A proline sits in a short helical stretch of the target, flanked by threonine, valine, methionine and leucine side chains, with an arginine and an aspartate close by. The target is a GAF domain-containing protein from Sphingomonadales, possibly just one domain of it, and the binder is a 77-residue minibinder. All structures and binding outcomes here are computed predictions, not measurements.

Target sequence: MLPLLGAEMRDELSSESAALGDEPAIRAILEEVCRVTGMGFAAMARVTEERWIACQVVDRIEFGMNPGDELDINTTICNDIRQSGQAVVIDDVRGHADWRTHPVPMLYGFESYASFPIFLEDGRFFGTLCAIDPRPHSVAVAAVVEAMERMARQLSALLGSKVAIHG

Starting binder: EKIEKIEKIEKDNIYILRITVKDEDGDDYEAEAIIPKDDSDADRLIDNILDFISKWGKNDPDFARELLTRIAKRFLQ

Predicted structure:
């Protein structure tokens, strides 16, 4: 069982984030992430300076996350991505010289990780397209990285379309 | 709840990382991880965990406790 911040805590931003991710095209992209990476969990998350909120999730590993759920941003690698603008890809946590002693993979129980920034069309950072699995996976290869980057761009376009429609 | 103390306890062949959490009723409870000194990761793991808890876990003892539980499982062989 993975820890979730503030189970049952919900507010307007959490609801908006879940509503934003409630789109068949977004779910289809997350299913494709799972197929391409071989990983059993994929999510699109809104990530701000203070919050990490799931917009949409595909969960085949019993991670236990639903749209609108949050993680403590200070315990996420996605917070580092927000600051750097750079993706993080880890094939095998226990086999990696630095990551095998890092607290975050142990806290969340993953051995492989792939997370890519999603930038809005105006250049603002929105959040991340991420995947995890309790088993190692070969995801730091050009074909997978390029697919994840393409899917992050597809999510960006979908987000811009939703904003233009409502706005 | 808040973290009452965080201890690195050194024994002959092991380190013990212990957090003590005091709940709102004043009761204490503890979480521990035992890390073999001869594990090549021991020193870096301990440094990383203490740094992580000092920066991020002090505001949420549940995460610190969960992290120690996960570490303990890593060395249960």
């Amino acid at each position: 069982m993975l820890p979730l911040l503030g189970a049952e805590m919900r507010d307007e931003l959490s609801s908006e984030s879940a509503a934003l991710g409630d789109e068949p095209a977004i779910r289809a992209i997350l299913e494709e992430v799972c197929r391409v990476t071989g990983m059993g969990f994929a999510a699109m998350a809104r990530v701000t300076e203070e919050r990490w909120i799931a917009c949409q999730v595909v969960d085949r590993i019993e991670f236990g996350m639903n749209p609108g759920d949050e993680l403590d941003i200070n315990t996420t690698i996605c917070n580092d991505i927000r600051q750097s603008g750079q993706a993080v890809v880890i094939d095998d946590v226990r086999g990696h010289a630095d990551w095998r002693t890092h607290p975050v993979p142990m806290l969340y129980g993953f051995e492989s990780y792939a997370s890519f920034p999603i930038f809005l069309e105006d250049g603002r950072f929105f959040g991340t397209l991420c995947a995890i699995d309790p088993r190692p996976h070969s995801v730091a290869v050009a074909a997978v990285v390029e697919a994840m980057e393409r899917m992050a761009r597809q999510l960006s376009a979908l987000l811009g379309s939703k904003v233009a429609i409502h706005g | 709840e808040k973290i009452e103390k965080i201890e690195k306890i050194e024994k002959d062949n092991i380190y013990i990382l212990r957090i003590t959490v005091k709940d709102e009723d004043g009761d204490d409870y503890e979480a521990e991880a035992i890390i073999p000194k001869d594990d090549s990761d021991a020193d870096r793991l301990i440094d990383n965990i203490l740094d992580f808890i000092s920066k991020w876990g002090k505001n949420d003892p549940d995460f610190a406790r969960e992290l120690l539980t996960r570490i303990a499982k890593r060395f249960l062989q």

Each candidate is made from, and compared with, the current lead, which at first is the starting binder. Mutations are always in the binder, and target residues are identified as such.

## Candidate 1

Problem: Is the predicted effect of Ser54 to Thr on affinity enhancing, neutral or detrimental?

Solution: Detrimental, so Ser54 stays. Neither side chain keeps a steady contact with the target from this spot in helix 1, so contacts do not explain the loss.

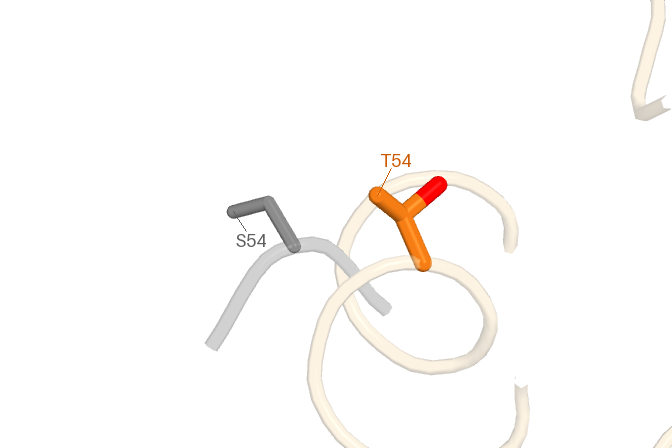
Ser54 to Thr, with the old side chain gray and the new one orange; target residues, blue in these close-ups, are too distant to appear. These views use one predicted model apiece and draw its polar contacts as dashes; some don't hold up in repeat predictions, and the text doesn't count them.

## Candidate 2

Problem: Is a variant with Phe63 to Leu, Glu66 to Lys, Arg70 to Lys and Arg74 to Glu predicted to bind worse than the current lead?

Solution: Yes, worse, and it is dropped. Along helix 2, Leu63 keeps the target's Leu107 and adds its Thr75, Lys66 only grazes Leu107, and Lys70 shifts from the target's Met106 to Leu107. Glu74 turns a like-charge encounter with the target's Arg94 into a salt bridge, but gives up a hydrogen bond to the backbone of its Arg100. The new charge pair does not rescue the set.

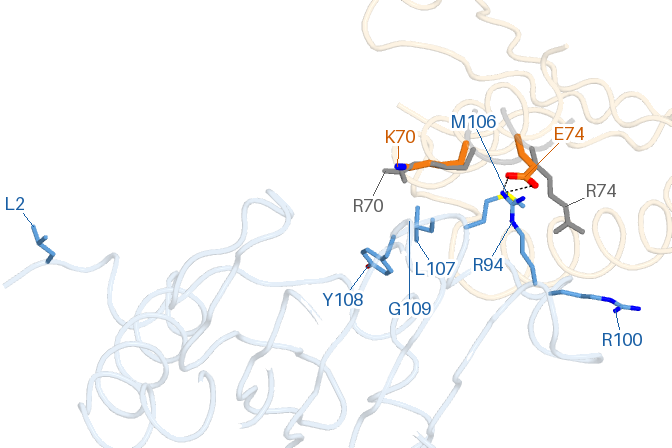
Arg70 to Lys and Arg74 to Glu, with the target's Arg94, Arg100, Met106 and Leu107.

## Candidate 3

Problem: If we make Arg44 to His and Trp56 to Asn, do we lose predicted affinity?

Solution: Yes, it falls, and the current lead stands. In helix 1, Arg44 forms a salt bridge with the target's Asp98 and a hydrogen bond to the backbone of its Ala97. The shorter His44 keeps only the packing on the target's Thr101. Asn56 still meets the target's Asn74, as Trp56 does. Either mutation could be responsible.

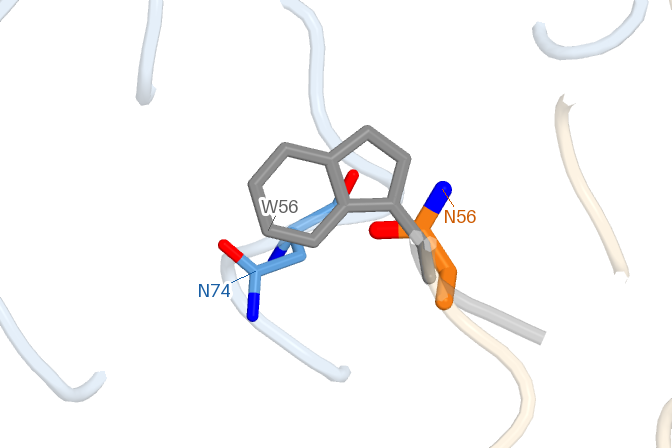
Trp56 to Asn, beside the target's Asn74.

## Candidate 4

Problem: What happens to predicted affinity when Asp41 to Tyr and Arg74 to Gln are introduced?

Solution: It falls sharply, and both are discarded. In the current lead, both positions hold the target's Arg100: Asp41 by a salt bridge from helix 1, Arg74 by a backbone hydrogen bond. The variant cannot be placed reliably on the target, so its contacts are unknown. Disturbing both links at once is a plausible cause.

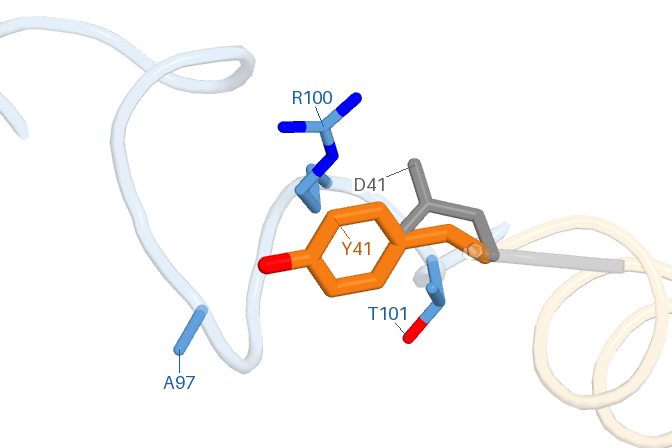
Asp41 to Tyr, with the target's Ala97, Arg100 and Thr101.

## Candidate 5

Problem: How would you characterise the predicted outcome of Asn48 to Met?

Solution: Impaired binding, so Asn48 remains. Its amide, in helix 1, hydrogen-bonds to both the backbone and side chain of the target's Thr101. Methionine cannot do this, and rests against the target's His102 and Pro103 instead. Although Arg44 picks up a hydrogen bond to Thr101, the result suggests that packing is a poor substitute for the amide.

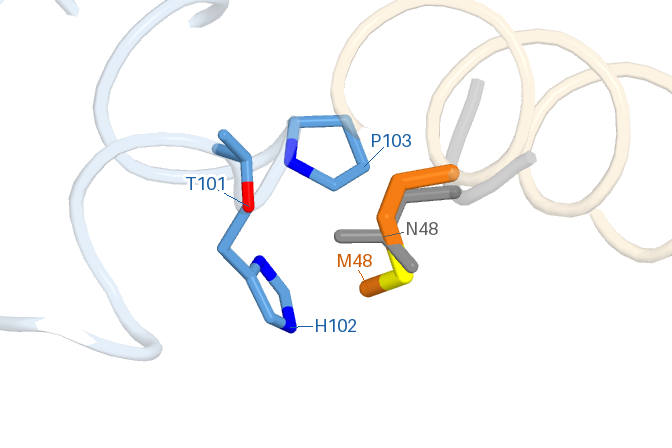
Asn48 to Met, with the target's Thr101, His102 and Pro103.

## Candidate 6

Problem: Would the Phe63 to Met variant be a stronger or a weaker binder?

Solution: Stronger, the prediction suggests, and it becomes the current lead. Both side chains pack on the target's Leu107, and the new contacts arise elsewhere. Ile49 reaches the target's Pro103, and Arg70 hydrogen-bonds to the backbone of its Met106 and Leu107. Replacing a rigid ring with a flexible, nonpolar chain may let the helices settle more snugly.

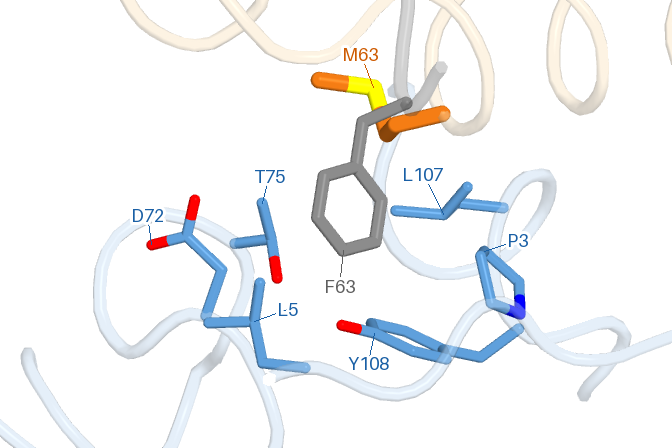
Phe63 to Met, with target residues including Pro3, Thr75, Leu107 and Tyr108.

## Candidate 7

Problem: Together, are Asp41 to Gly, Leu45 to Phe, Asn48 to Ser and Leu67 to Val predicted to be enhancing, neutral or detrimental?

Solution: Strongly detrimental, and none is kept. The binder adopts a different pose, without the Asp41 salt bridge or the Asn48 hydrogen bond. Phe45 moves from the target's Thr101 and Met106 to its Thr75, Pro103, Val104 and Leu107. Ser48 lands on the target's Leu107, and Val67 slides toward its Thr101. The lost polar links may help fix the original orientation.

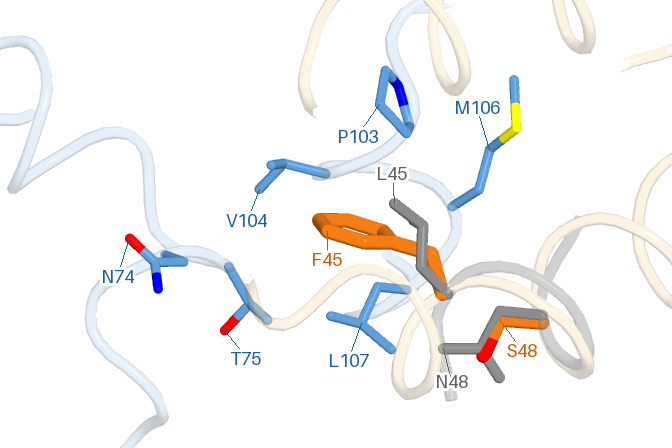
Leu45 to Phe and Asn48 to Ser, with the old binder laid onto the new pose near the target's Pro103, Val104 and Leu107.

## Candidate 8

Problem: Is the Asp27 to Asn variant predicted to bind worse than the current lead?

Solution: No, they are comparable, and Asp27 stays. This position in strand 3 has no lasting target contact with either residue, which fits the indifference to its charge.

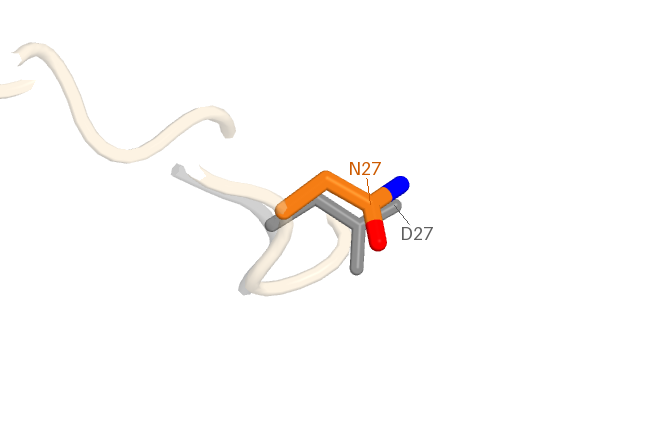
Asp27 to Asn, with no target residue near enough to draw.

## Candidate 9

Problem: If we make Leu45 to Tyr, Trp56 to Gln, Glu66 to Met and Arg74 to Lys, do we lose predicted affinity?

Solution: No, it is roughly kept, though the current lead is not replaced. Tyr45 preserves packing on the target's Thr101 and Met106, and Gln56 on its Asn74. Met66 only brushes the target's Met1 and Leu107. Lys74 still touches the target's Met106 but loses the backbone hydrogen bond to its Arg100. In this combination, neither that bond nor the tryptophan appears essential.

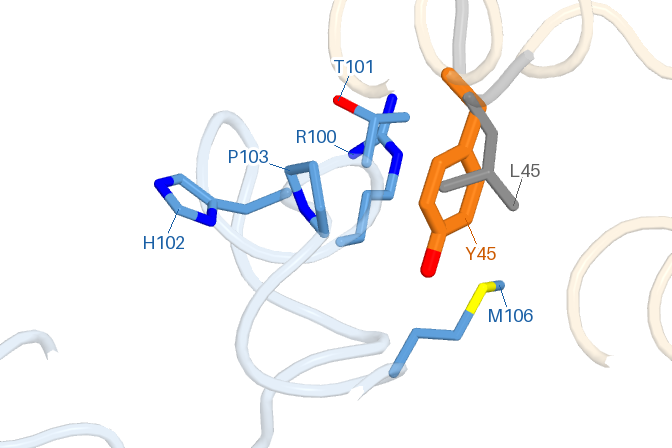
Leu45 to Tyr, with target residues including Thr101, His102 and Met106.

## Candidate 10

Problem: What happens to predicted affinity with Arg44 to Asn, Leu45 to Ile, Ile49 to Glu and Phe52 to Leu?

Solution: It drops steeply, and the set is rejected. No dependable pose emerges. In the current lead, Phe52 in helix 1 spans the target's Thr75, Pro103, Val104 and Leu107, with Ile49 also on Pro103. Shrinking the ring while putting a charge beside this largely nonpolar patch could be costly, but neither change is tested alone.

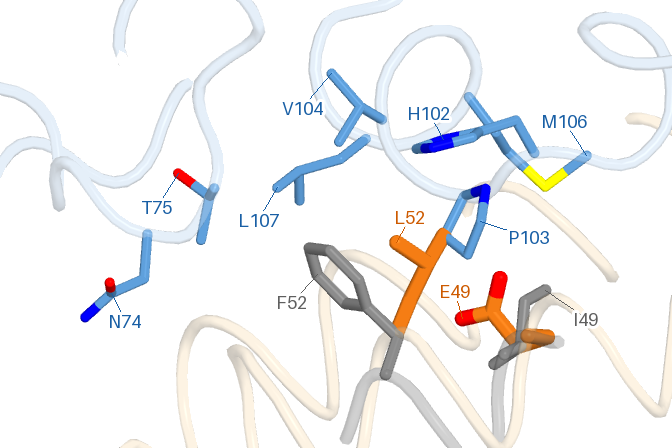
Phe52 to Leu and Ile49 to Glu, laid onto the earlier pose near the target's Thr75, Pro103, Val104 and Leu107.

## Candidate 11

Problem: How would you characterise the predicted outcome of Leu45 to His?

Solution: Severely impaired binding, so Leu45 stays. Leucine lies against the target's Thr101 and Met106, whereas histidine keeps only Thr101. Since tyrosine is tolerated in Candidate 9, the trouble is more likely the polarity of histidine's ring than its bulk.

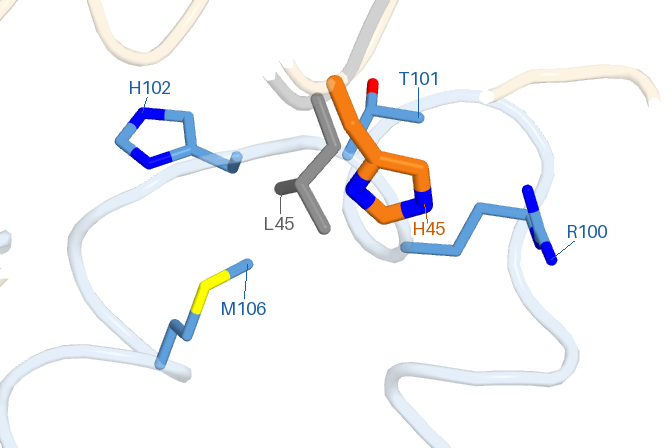
Leu45 to His, with the target's Arg100, Thr101, His102 and Met106.

## Candidate 12

Problem: Would a variant with Pro36 to Asp, Arg44 to Glu, Leu45 to Ile and Glu66 to Thr bind more strongly or more weakly?

Solution: Neither; it is predicted to be about equivalent and is not adopted. Position 36 stays clear of the target. Ile45 and Thr66 keep their predecessors' partners, and Glu44 adds a hydrogen bond to the target's Thr101. Meanwhile Arg70 lets go of the target's Leu107, and Ile71 of its Met106. Gains and losses may cancel.

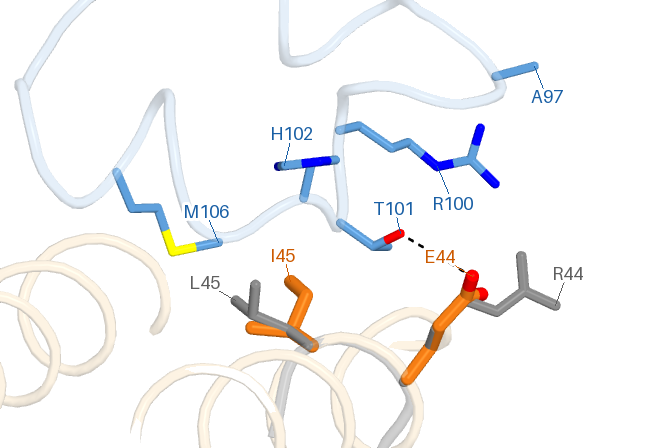
Leu45 to Ile and Arg44 to Glu, near the target's Ala97, Thr101 and Met106.

## Candidate 13

Problem: Is the predicted effect of Leu45 to Met with Glu66 to Thr enhancing, neutral or detrimental?

Solution: Enhancing, and this is now the current lead. Met45 still packs on the target's Thr101 and Met106, and Thr66 on its Leu107, while Arg70 stops packing on Leu107. These contacts do not explain the gain. A more adaptable chain at 45 or the removal of charge at 66 might help, but their effects cannot be separated.

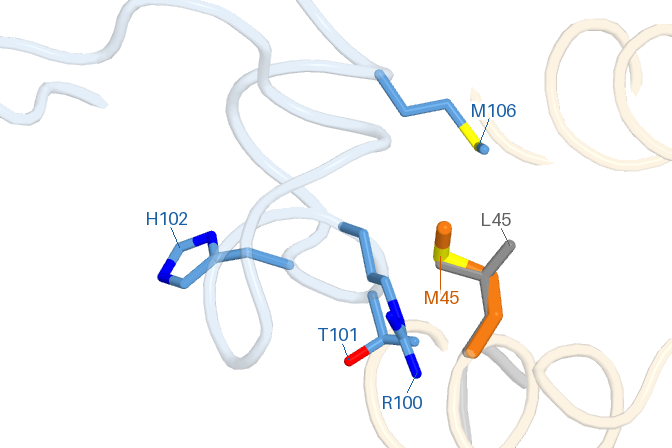
Leu45 to Met, with the target's Arg100, Thr101, His102 and Met106.

## Candidate 14

Problem: Is a variant with Leu67 to Ile and Arg70 to Ile predicted to bind worse than the current lead?

Solution: Yes, much worse, and it is set aside. Leu67 in helix 2 sits against the target's Met106 and Leu107, whereas Ile67 only skims its Pro103 and Leu107. Ile70 keeps the packing on Met106 but cannot make arginine's backbone hydrogen bonds. Asn48 and Ile49 also lose the target's Pro103, suggesting that the disturbance spreads to helix 1.

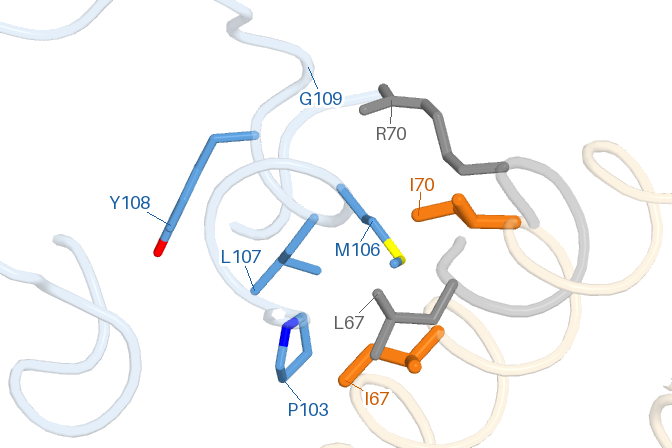
Arg70 to Ile and Leu67 to Ile, near the target's Pro103, Met106 and Leu107.

## Candidate 15

Problem: If we make Asp41 to Glu, Arg44 to Glu, Ile49 to Met and Leu67 to Gln, do we lose predicted affinity?

Solution: Yes, a great deal, so the current lead stands. Glu41 keeps the charge but loses the salt bridge to the target's Arg100. Met49 moves from the target's Pro103 to its Met106, which position 67 no longer covers. Gln67 hydrogen-bonds to the backbone of the target's Pro103, and Glu44 to its Thr101, but these new bonds apparently do not compensate.

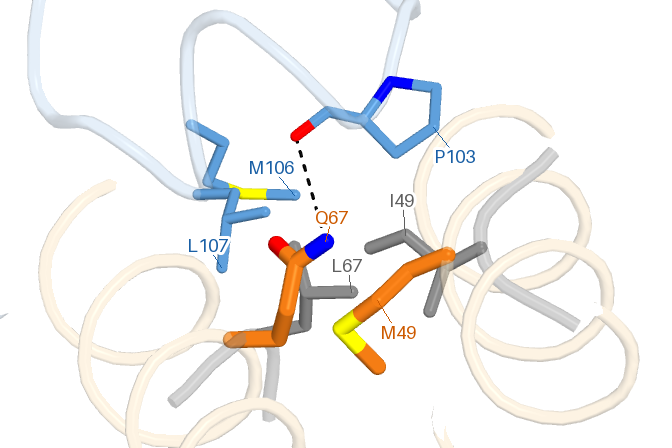
Leu67 to Gln and Ile49 to Met, with the target's Pro103, Met106 and Leu107.

## Candidate 16

Problem: What happens to predicted affinity with Ile49 to His, Trp56 to His, Gly57 to Leu and Phe75 to Tyr?

Solution: It rises, and all four are carried forward. His49 keeps the packing on the target's Pro103, a favorable type of partner for an aromatic ring, and His56 stays on its Asn74. Leu57, in a loop, adds a faint touch on the target's Thr75, while position 75 of the binder remains out of contact. Arg44 regains its links to the target's Ala97 and Asp98. No single mutation can be credited.

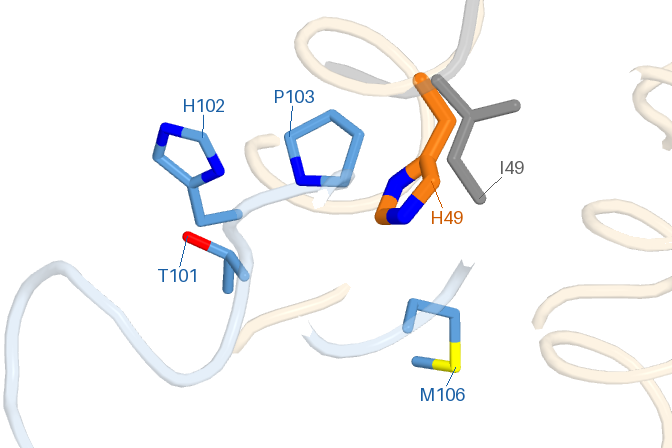
Ile49 to His, with the target's Thr101, His102, Pro103 and Met106.

## What the target wants

Candidate 16 is the best design overall, with a confidently modelled interface and much better predicted binding than the start. It carries Met45, His49, His56, Leu57, Met63, Thr66 and Tyr75.

Final binder: EKIEKIEKIEKDNIYILRITVKDEDGDDYEAEAIIPKDDSDADRMIDNHLDFISKHLKNDPDMARTLLTRIAKRYLQ

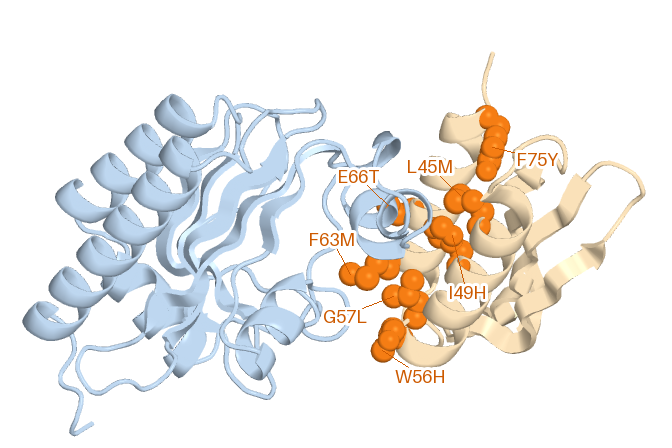
The final complex, with the target pale blue, the binder pale orange and side chains that differ from the start as orange spheres.

The predictions favor precise polar contacts on one side of the site: Asp41 paired with the target's Arg100, and Asn48 hydrogen-bonded to its Thr101. Arg44 and Arg74 add links to the target's Asp98 and the backbone of its Arg100, though both can be replaced in some combinations.

On the other side, they favor close nonpolar packing. Phe52 covers the target's Pro103, Val104 and Leu107, Met63 outperforms phenylalanine against Leu107, and Leu67, Arg70 and Ile71 gather around the target's Met106. Position 45 suits a largely hydrophobic side chain, with methionine resting on the target's Thr101 in the final design. Positions 56 and 66 are more permissive.

The clearest things to avoid are histidine at 45, methionine at 48 and, for reasons the contacts do not reveal, threonine at 54. Every candidate that replaces Asp41, Phe52, Leu67 or Arg70 also has weaker predicted binding, although always with other mutations present.